# A nanobody against the strands and loops of a DUF1579 domain

A phenylalanine on a β-strand marked the site studied here, on a DUF1579 domain-containing protein from the FCB group of bacteria. All effects on binding were estimated from computed structures, and neither the structures nor the effects were tested experimentally.

Target sequence: MHKHKAGPIFVALVVWLGWSATSAEARERIEFESVHINMVTSFDTLIVGDNADRFIALMRAQGAGRRISGPVEPPYSIEIWGTGDYADGMGEETGYGKFIFEDGSAFFEEWTGTAQNNRAVGTAIYYDGSGRFEGMTGGSNWDCTSMGDRFSCDVEGWIEVP

Starting nanobody: QVQLQESGGGLVQAGGSLRLSCAASGNIYSGTPVGWYRQAPGKEREFVAGIGFVNTVYADSVKGRFTISRDNAKNTVYLQMNSLKPEDTAVYYCAAGTFSSGFKYWGQGTQVTVSS

A model of the two together, with the target as the first chain:
């Protein structure tokens, strides 16, 4: 189980090629943590005619975000569009979001997650950046706690801008 | 916070009627699904009726006898129970669901007793 074998070939090539970086054109990677506070503004449900613990829903929410680590940002606005399928005290959720920053720059997210016991956890992929986010990519992990029609999310994310 | 309180239970003779109310406080019910459940002693809790934003659903044992309705101005859901039978005797609970939990918020229950 404890084998120390030097790989015969990989050392020379890695030293040669991997350490030459062009400083001028590298995409900037930004990592951050944020808190998002959102309010559900609509929640339209359809109860499924089975054992009655199942319903499906369309949801909208709005809120604001604040960075707590990474580059400083003024607070930014959030819009959320979601769907969910809830059974047995659990939910499968998917949707979209839009973040609009103080200078008018914006980007969208596509998110997916699972919900149970007033907590939802999931991931997002960022897309369709504008302004200072044009051409950006990114994503996040998010973890939200619900209090009635409000929810607070801890977000760990990253973006790359050309 | 969401809190639910049932009311309207009591003792009634078979064939009679009762109307239960589920009053909500807090930030719910403009589309939040509400279900009525019941539990008789020694039995599992069972679904009775539910109301979503766009539909209502009933357990087979109560179809045609029970009607669920909602008054959004009062944040209250009602269960009208007609043609009551002794087997309808139970503690009745209301429950509300959210986008983050399914049916999570429960009332304390109200006793319905149907005598023969």
């Amino acid at each position: 189980m404890h084998k120390h074998k030097a790989g015969p070939i990989f050392v020379a090539l890695v030293v040669w090629l991997g350490w030459s970086a062009t400083s001028a054109e590298a995409r900037e990677r930004i990592e951050f943590e944020s808190v998002h506070i959102n309010m559900v503004t609509s929640f339209d449900t359809l109860i499924v005619g089975d054992n009655a613990d199942r319903f499906i829903a369309l949801m909208r929410a709005q809120g604001a975000g604040r960075r707590i680590s990474g580059p400083v940002e003024p607070p930014y606005s959030i819009e959320i569009w979601g769907t969910g399928d809830y059974a047995d005290g659990m939910g499968e959720e998917t949707g979209y979001g839009k973040f609009i920053f103080e200078d008018g720059s914006a980007f969208f997210e596509e998110w997916t997650g699972t919900a149970q016991n007033n907590r939802a956890v999931g991931t997002a992929i960022y897309y369709d950046g504008s302004g200072r986010f044009e051409g950006m990519t990114g994503g996040s992990n998010w973890d939200c706690t619900s209090m009635g029609d409000r929810f607070s999310c801890d977000v760990e994310g990253w973006i790359e801008v050309p | 916070q969401v809190q639910l309180q049932e009311s309207g239970g009591g003792l009634v003779q078979a064939g009679g009627s009762l109307r239960l109310s589920c009053a909500a406080s807090g930030n719910i019910y403009s589309g939040t699904p509400v279900g009525w459940y019941r539990q008789a002693p020694g039995k599992e809790r069972e679904f009775v009726a539910g109301i979503g934003f766009v539909n209502t659903v009933y357990a087979d044992s109560v179809k045609g006898r029970f009607t669920i309705s909602r008054d959004n101005a009062k944040n209250t859901v009602y269960l009208q129970m007609n043609s009551l039978k002794p087997e309808d005797t139970a503690v009745y609970y209301c429950a509300a669901g959210t986008f983050s939990s399914g049916f999570k918020y429960w009332g304390q229950g109200t006793q319905v007793t149907v005598s023969s």

Residues were numbered sequentially along each chain rather than by an antibody scheme. The phenylalanine, target Phe43, initially lay against binder Pro33 in CDR1 and Phe99 in CDR3. CDR2 paired with the backbone of target Thr45, while the framework met target Ala52 and Asp53. Each design was compared with its parent, the best design up to that point.

## The binding loops around the site

The first design carried N27L in CDR1, where asparagine had grazed target Gly148, Asp149 and Arg150. The mutation was predicted to be neutral and was not kept. Leucine found no stable partner, suggesting a peripheral position.

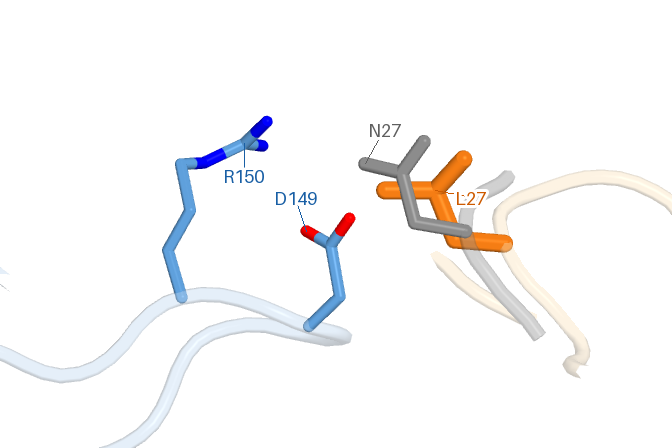
N27L near target Asp149 and Arg150, with the old side chain gray, the new one orange and target residues blue. In every panel, a dashed line is a polar contact in that particular model; only those that persist from model to model count as bonds in the text.

I51Y and G52S in CDR2 were combined with F103I in CDR3. Ile51 had brushed target Ile47, Gly52 had brushed Thr45 and Ile47, and Phe103 had rested on Asp53 and Phe55. Predicted affinity fell sharply, and the parent stayed. The complex could not be modeled reliably, so contacts did not explain the loss.

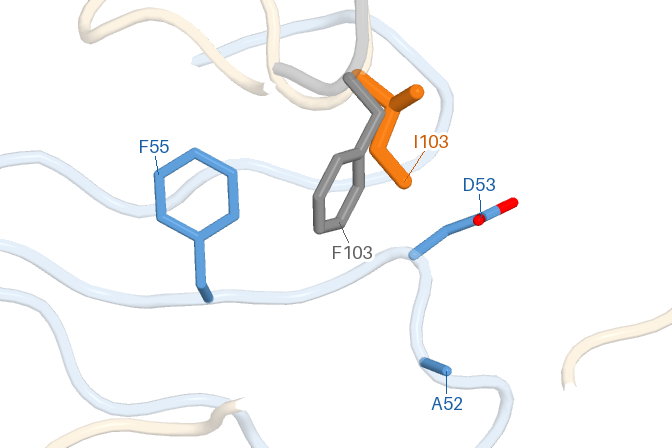
F103I near target Ala52, Asp53 and Phe55, with the variant laid onto the parent's pose.

G102R replaced a CDR3 glycine that had lightly touched target Phe55 and Tyr86. It was predicted to diminish binding and was discarded. No dependable pose emerged, although a long, charged side chain may have fitted poorly where glycine had been.

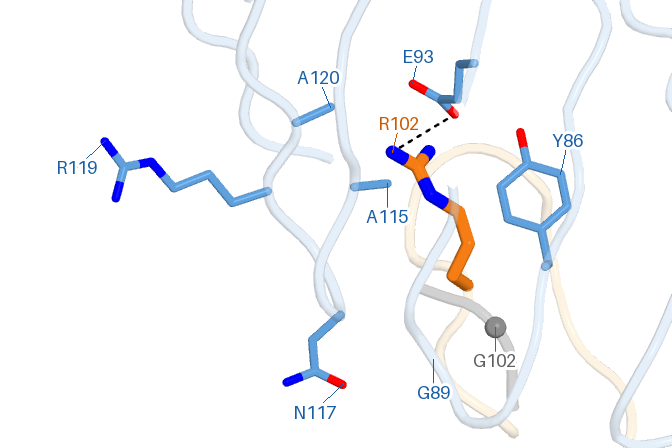
G102R among target residues including Tyr86, Glu93 and Arg119.

In CDR1, Y29P replaced a tyrosine that had no lasting contact with the target. This design came out ahead in the prediction and became the parent. Proline settled against target Val40, Phe43 and Asp149, although binder Ser101 lost its packing against target Asn118. The compact ring probably suited this partly hydrophobic patch and may have stiffened the loop.

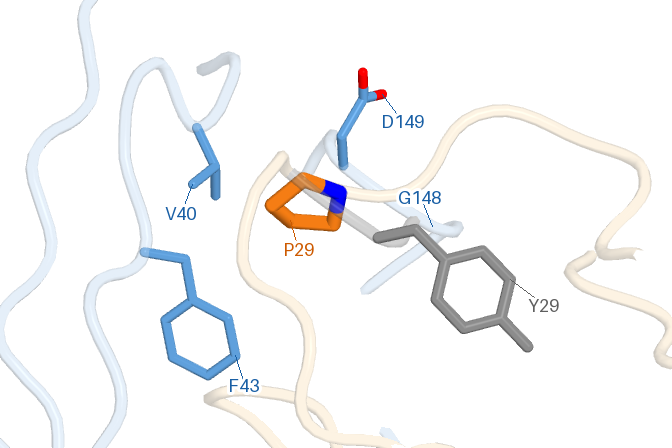
Y29P beside target Val40, Phe43, Gly148 and Asp149, with the old binder laid onto the new pose.

The neighboring mutation I28T altered an isoleucine that had only skimmed target Asp149. Predicted affinity hardly moved, and the parent was retained. Threonine made the same marginal contact, so its added polarity apparently mattered little.

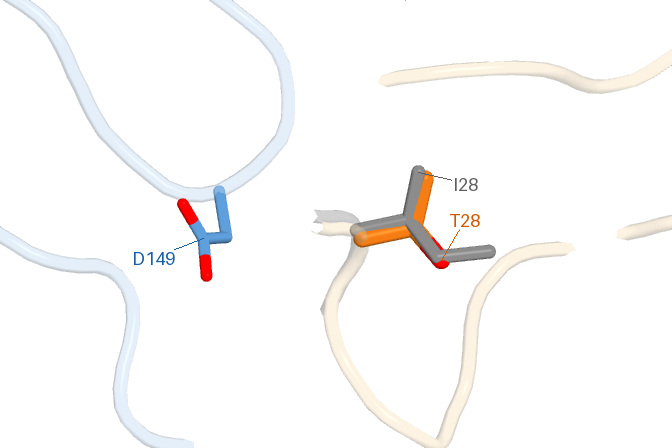
I28T near target Asp149.

T98S and S101R were introduced together in CDR3. Thr98 had grazed target Phe43, Phe55, Tyr86 and Asn118, while Ser101 had leaned on target Gln116. The pair was predicted to be strongly deleterious and was dropped. Without a reliable pose or separate variants, the loss could not be assigned to either mutation.

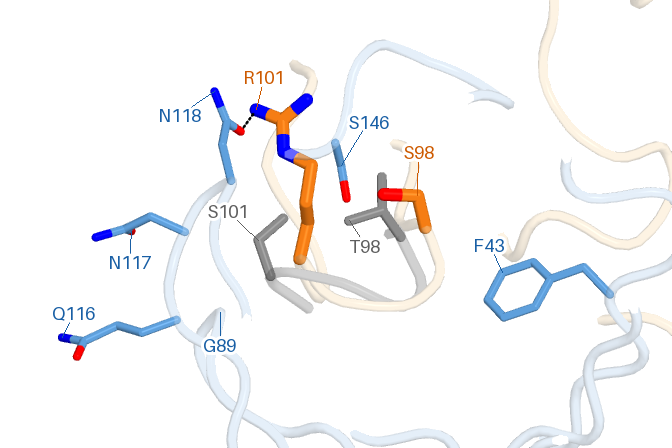
S101R and T98S among target residues including Phe43, Gln116 and Asn118.

G102K changed the CDR3 glycine, now in faint contact with target Phe55, Tyr86 and Gly89. The design came out behind in the prediction, and glycine stayed. Lysine merely skirted the target loops around Gly89 and Asn117. Binder Lys104 gained a salt bridge to target Asp53, but binder Pro33 lost its packing against Phe43, and Tyr105 its hydrogen bond to Asn118. Like arginine, lysine may have disturbed a loop that depended on glycine's small size or flexibility.

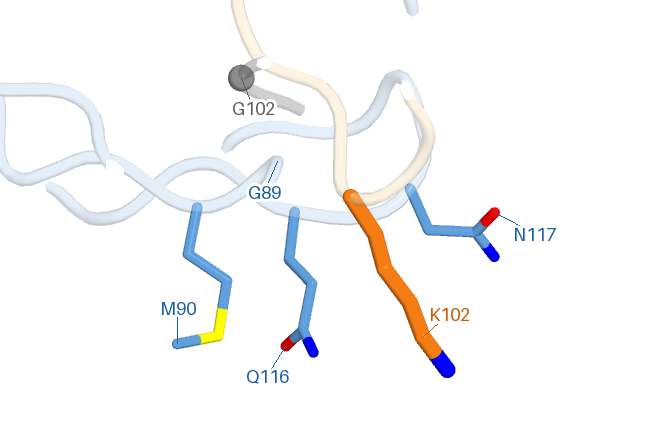
G102K near target Gly89, Met90, Gln116 and Asn117, with the old binder laid onto the new pose.

## The strand edge at target Thr45

F53S altered a CDR2 phenylalanine that had rested on target Asp44 and Thr45 while hydrogen bonding to Thr45 through its backbone. Predicted affinity rose, and the mutation was carried forward. Serine preserved the backbone bonds and added a side-chain bond to the Thr45 backbone, while binder Ser101 gained one to the backbone of target Asn118. A small hydroxyl group probably matched this polar edge better than an aromatic ring.

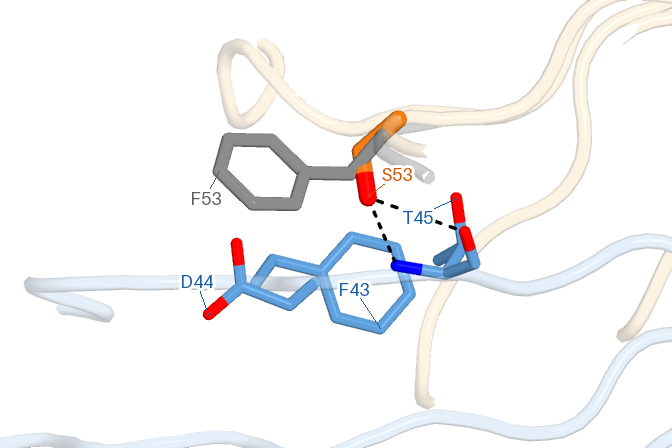
F53S beside target Phe43, Asp44 and Thr45.

The next design paired T32S in CDR1 with V54L in CDR2. Thr32 had scarcely reached target Phe43, whereas Val54 had paired with the target's Thr45 backbone and lain against Leu46. Together the mutations were predicted to boost binding, and both were kept. Ser32 now sat against Phe43, and Leu54 extended across Asp44, Thr45 and Leu46. Binder Ser53 gained a hydrogen bond to Asp44, and CDR3's backbone bonds rearranged. Closer packing was a plausible cause, though neither mutation was tested alone.

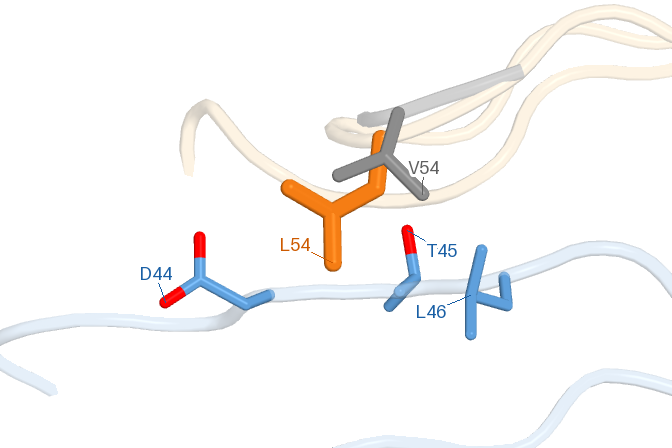
V54L beside target Asp44, Thr45 and Leu46.

S53H replaced the CDR2 serine, whose side chain had bonded to target Asp44 and the Thr45 backbone. Predicted affinity fell, so serine remained. Histidine still bonded to Asp44 and kept the main-chain pairing, but lacked the side-chain bond to the Thr45 backbone. Phenylalanine had lacked it too, suggesting that this bond underlay serine's advantage.

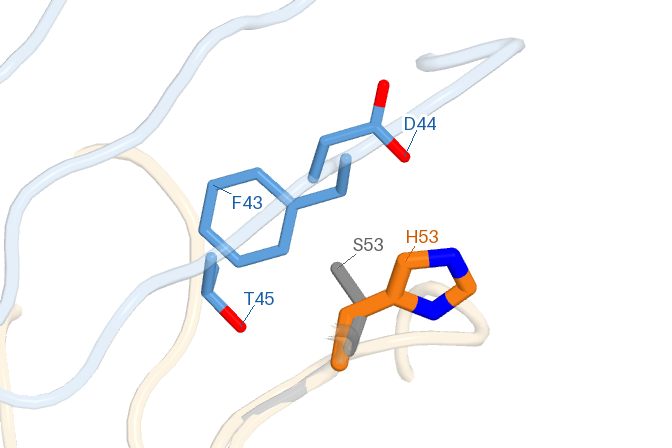
S53H beside target Phe43, Asp44 and Thr45.

## The loop at target Asp149

N27Q changed the CDR1 asparagine, which by now lay against target Asp149 and shared a backbone hydrogen bond with it. The design came out level in the prediction and was not adopted. Glutamine kept that bond and added one to target Arg150, which may have been worth little in competition with water.

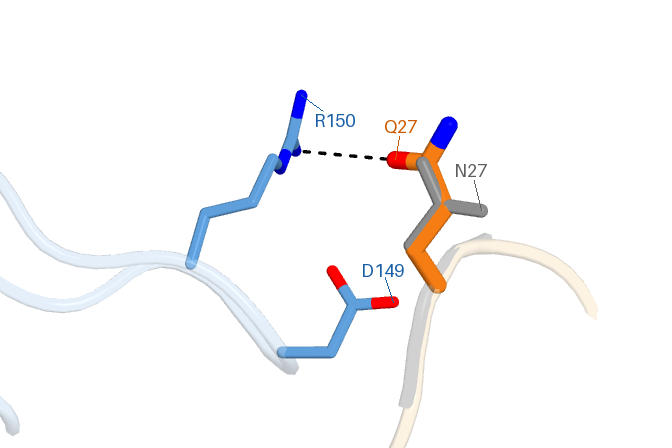
N27Q beside target Asp149 and Arg150.

N27L was then applied to the same parent, again replacing the asparagine against target Asp149. Predicted affinity was essentially unchanged, and asparagine stayed. Leucine retained the backbone bond and leaned on target Arg150. The position thus appeared largely indifferent to its side chain.

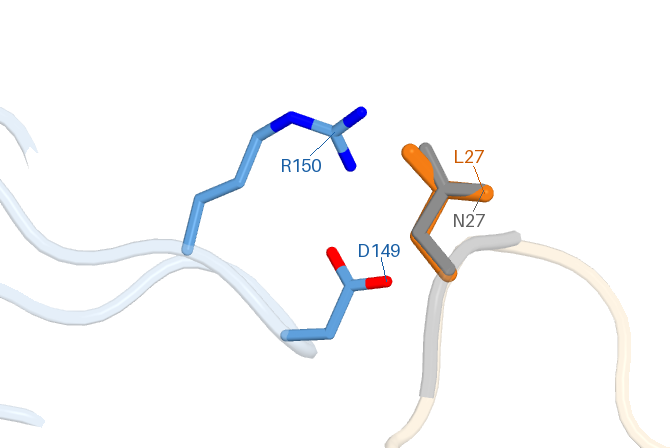
N27L beside target Asp149 and Arg150.

## The hydrophobic face and its flanking loops

N55M in CDR2 accompanied F99Y and S100L in CDR3. Asn55 had touched target Leu46 and bonded to the Ile47 backbone. Phe99 had nestled among target Phe43, Met59, Tyr86 and Glu93, and Ser100 had hydrogen bonded to target Tyr86, Glu93 and Asn118. The combination was predicted to diminish binding greatly and was rejected. Met55 lost the Ile47 bond, and Leu100 lost those to Tyr86 and Glu93 while packing against Asn118, Ala120 and Ser146. Tyr99 still met Phe43 and Met59. Trading polar bonds for nonpolar bulk was a likely cause, although individual effects were unresolved.

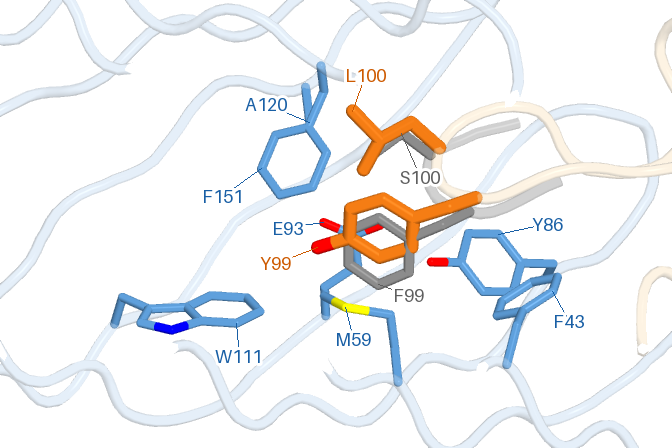
S100L and F99Y among target residues including Phe43, Met59, Tyr86 and Glu93.

Y105L removed a CDR3 tyrosine that had hydrogen bonded to target Asn118. It was predicted to be neutral, leaving the parent in place. Leucine made no persistent contact, while binder Phe47 gained packing against target Asn51 and binder Phe99 exchanged some partners. The tyrosine's bond was apparently dispensable or offset by these shifts.

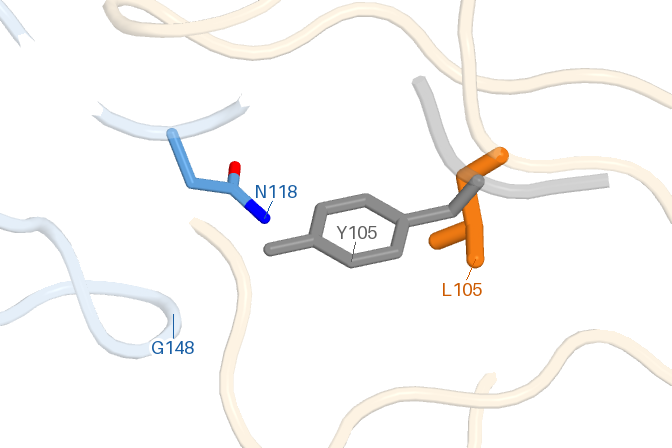
Y105L near target Asn118 and Gly148.

P33V replaced the CDR1 proline that had lain on target Thr45, Ile47 and Phe55. The mutation was predicted to be beneficial and entered the parent. Valine touched the same residues, so its own contacts did not explain the gain. In the binder framework, Tyr37 gained a hydrogen bond to target Asp53, Phe47 shifted from target Asp50 to Asn51, and Asp60 no longer lay near the like-charged Asp50. This reseating may have outweighed the loss of binder Ser32's packing against Phe43.

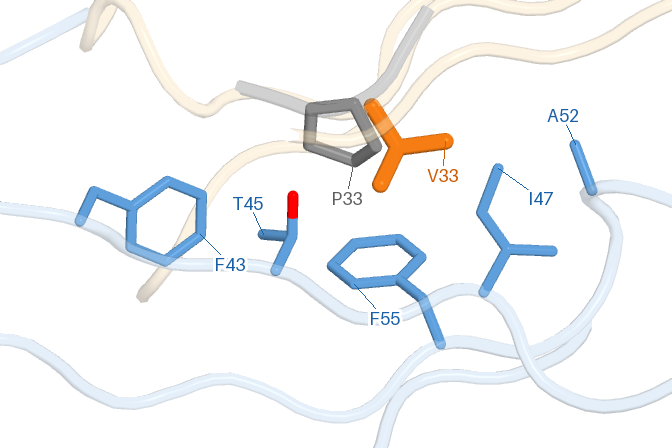
P33V among target residues including Thr45, Ile47 and Phe55.

I28L in CDR1 was combined with F103L and K104S in CDR3. Ile28 had grazed target Gly148 and Asp149, Phe103 now only brushed target Gly89, and Lys104 had no stable partner. Predicted affinity rose, and all three mutations were retained. Leu103 lay against target Ala52 and Asp53, Ser104 hydrogen bonded to target Asn118, and Leu28 made no lasting contact. Binder Tyr37 switched its bonding to target Asn51 and the Asp53 backbone. The smaller CDR3 residues may have fitted the flanking loops better, but no mutation was isolated.

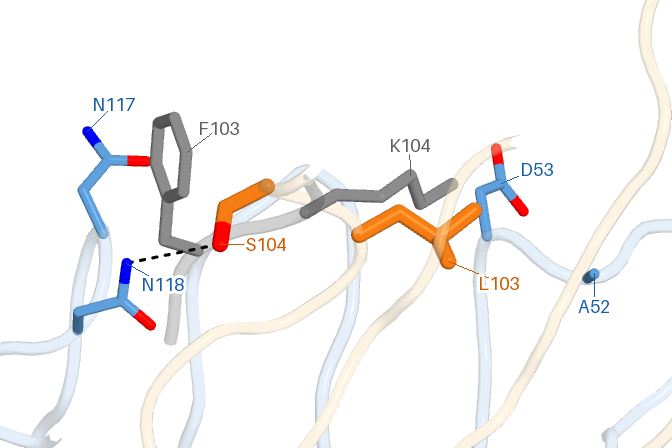
F103L and K104S near target Ala52, Asp53, Asn117 and Asn118, with the old binder laid onto the new pose.

## The interface as a whole

That design was the best overall and came out far ahead of the starting nanobody in the prediction. It carried I28L, Y29P, T32S, P33V, F53S, V54L, F103L and K104S.

Final nanobody: QVQLQESGGGLVQAGGSLRLSCAASGNLPSGSVVGWYRQAPGKEREFVAGIGSLNTVYADSVKGRFTISRDNAKNTVYLQMNSLKPEDTAVYYCAAGTFSSGLSYWGQGTQVTVSS

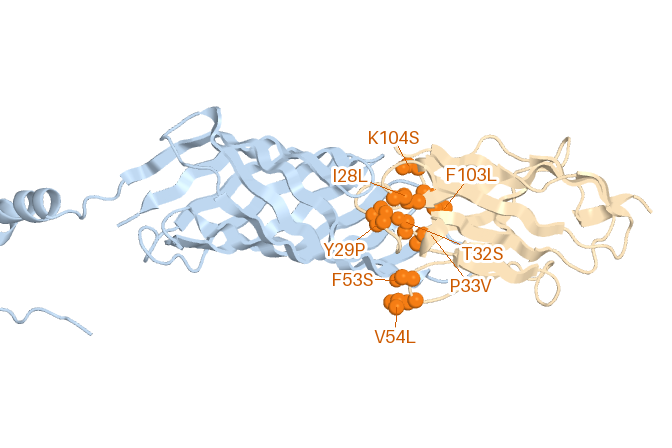
The final complex, with the target pale blue, the binder pale orange and side chains differing from the start as orange spheres.

The predictions favored compact nonpolar residues at binder positions 29 and 33, covering target Phe43, Ile47 and Phe55. Along the target's Thr45 strand, they favored backbone pairing reinforced by a small hydroxyl side chain at 53, beside an aliphatic residue at 54 and a hydrogen-bonding asparagine at 55. The preferred CDR3 placed Phe99 against target Phe43 and Met59, Ser100 at target Glu93, Leu103 at target Ala52 and Ser104 at target Asn118, although these positions, like 54 and 55, were varied only in combination.

Binder positions 27, 28 and 105 tolerated the substitutions tried. The predictions disfavored rings at 53 and long cationic residues in place of Gly102. Less certainly, they also argued against enlarging positions 51 and 52, pairing T98S with S101R, or exchanging the polar residues at 55 and 100 for hydrophobic ones.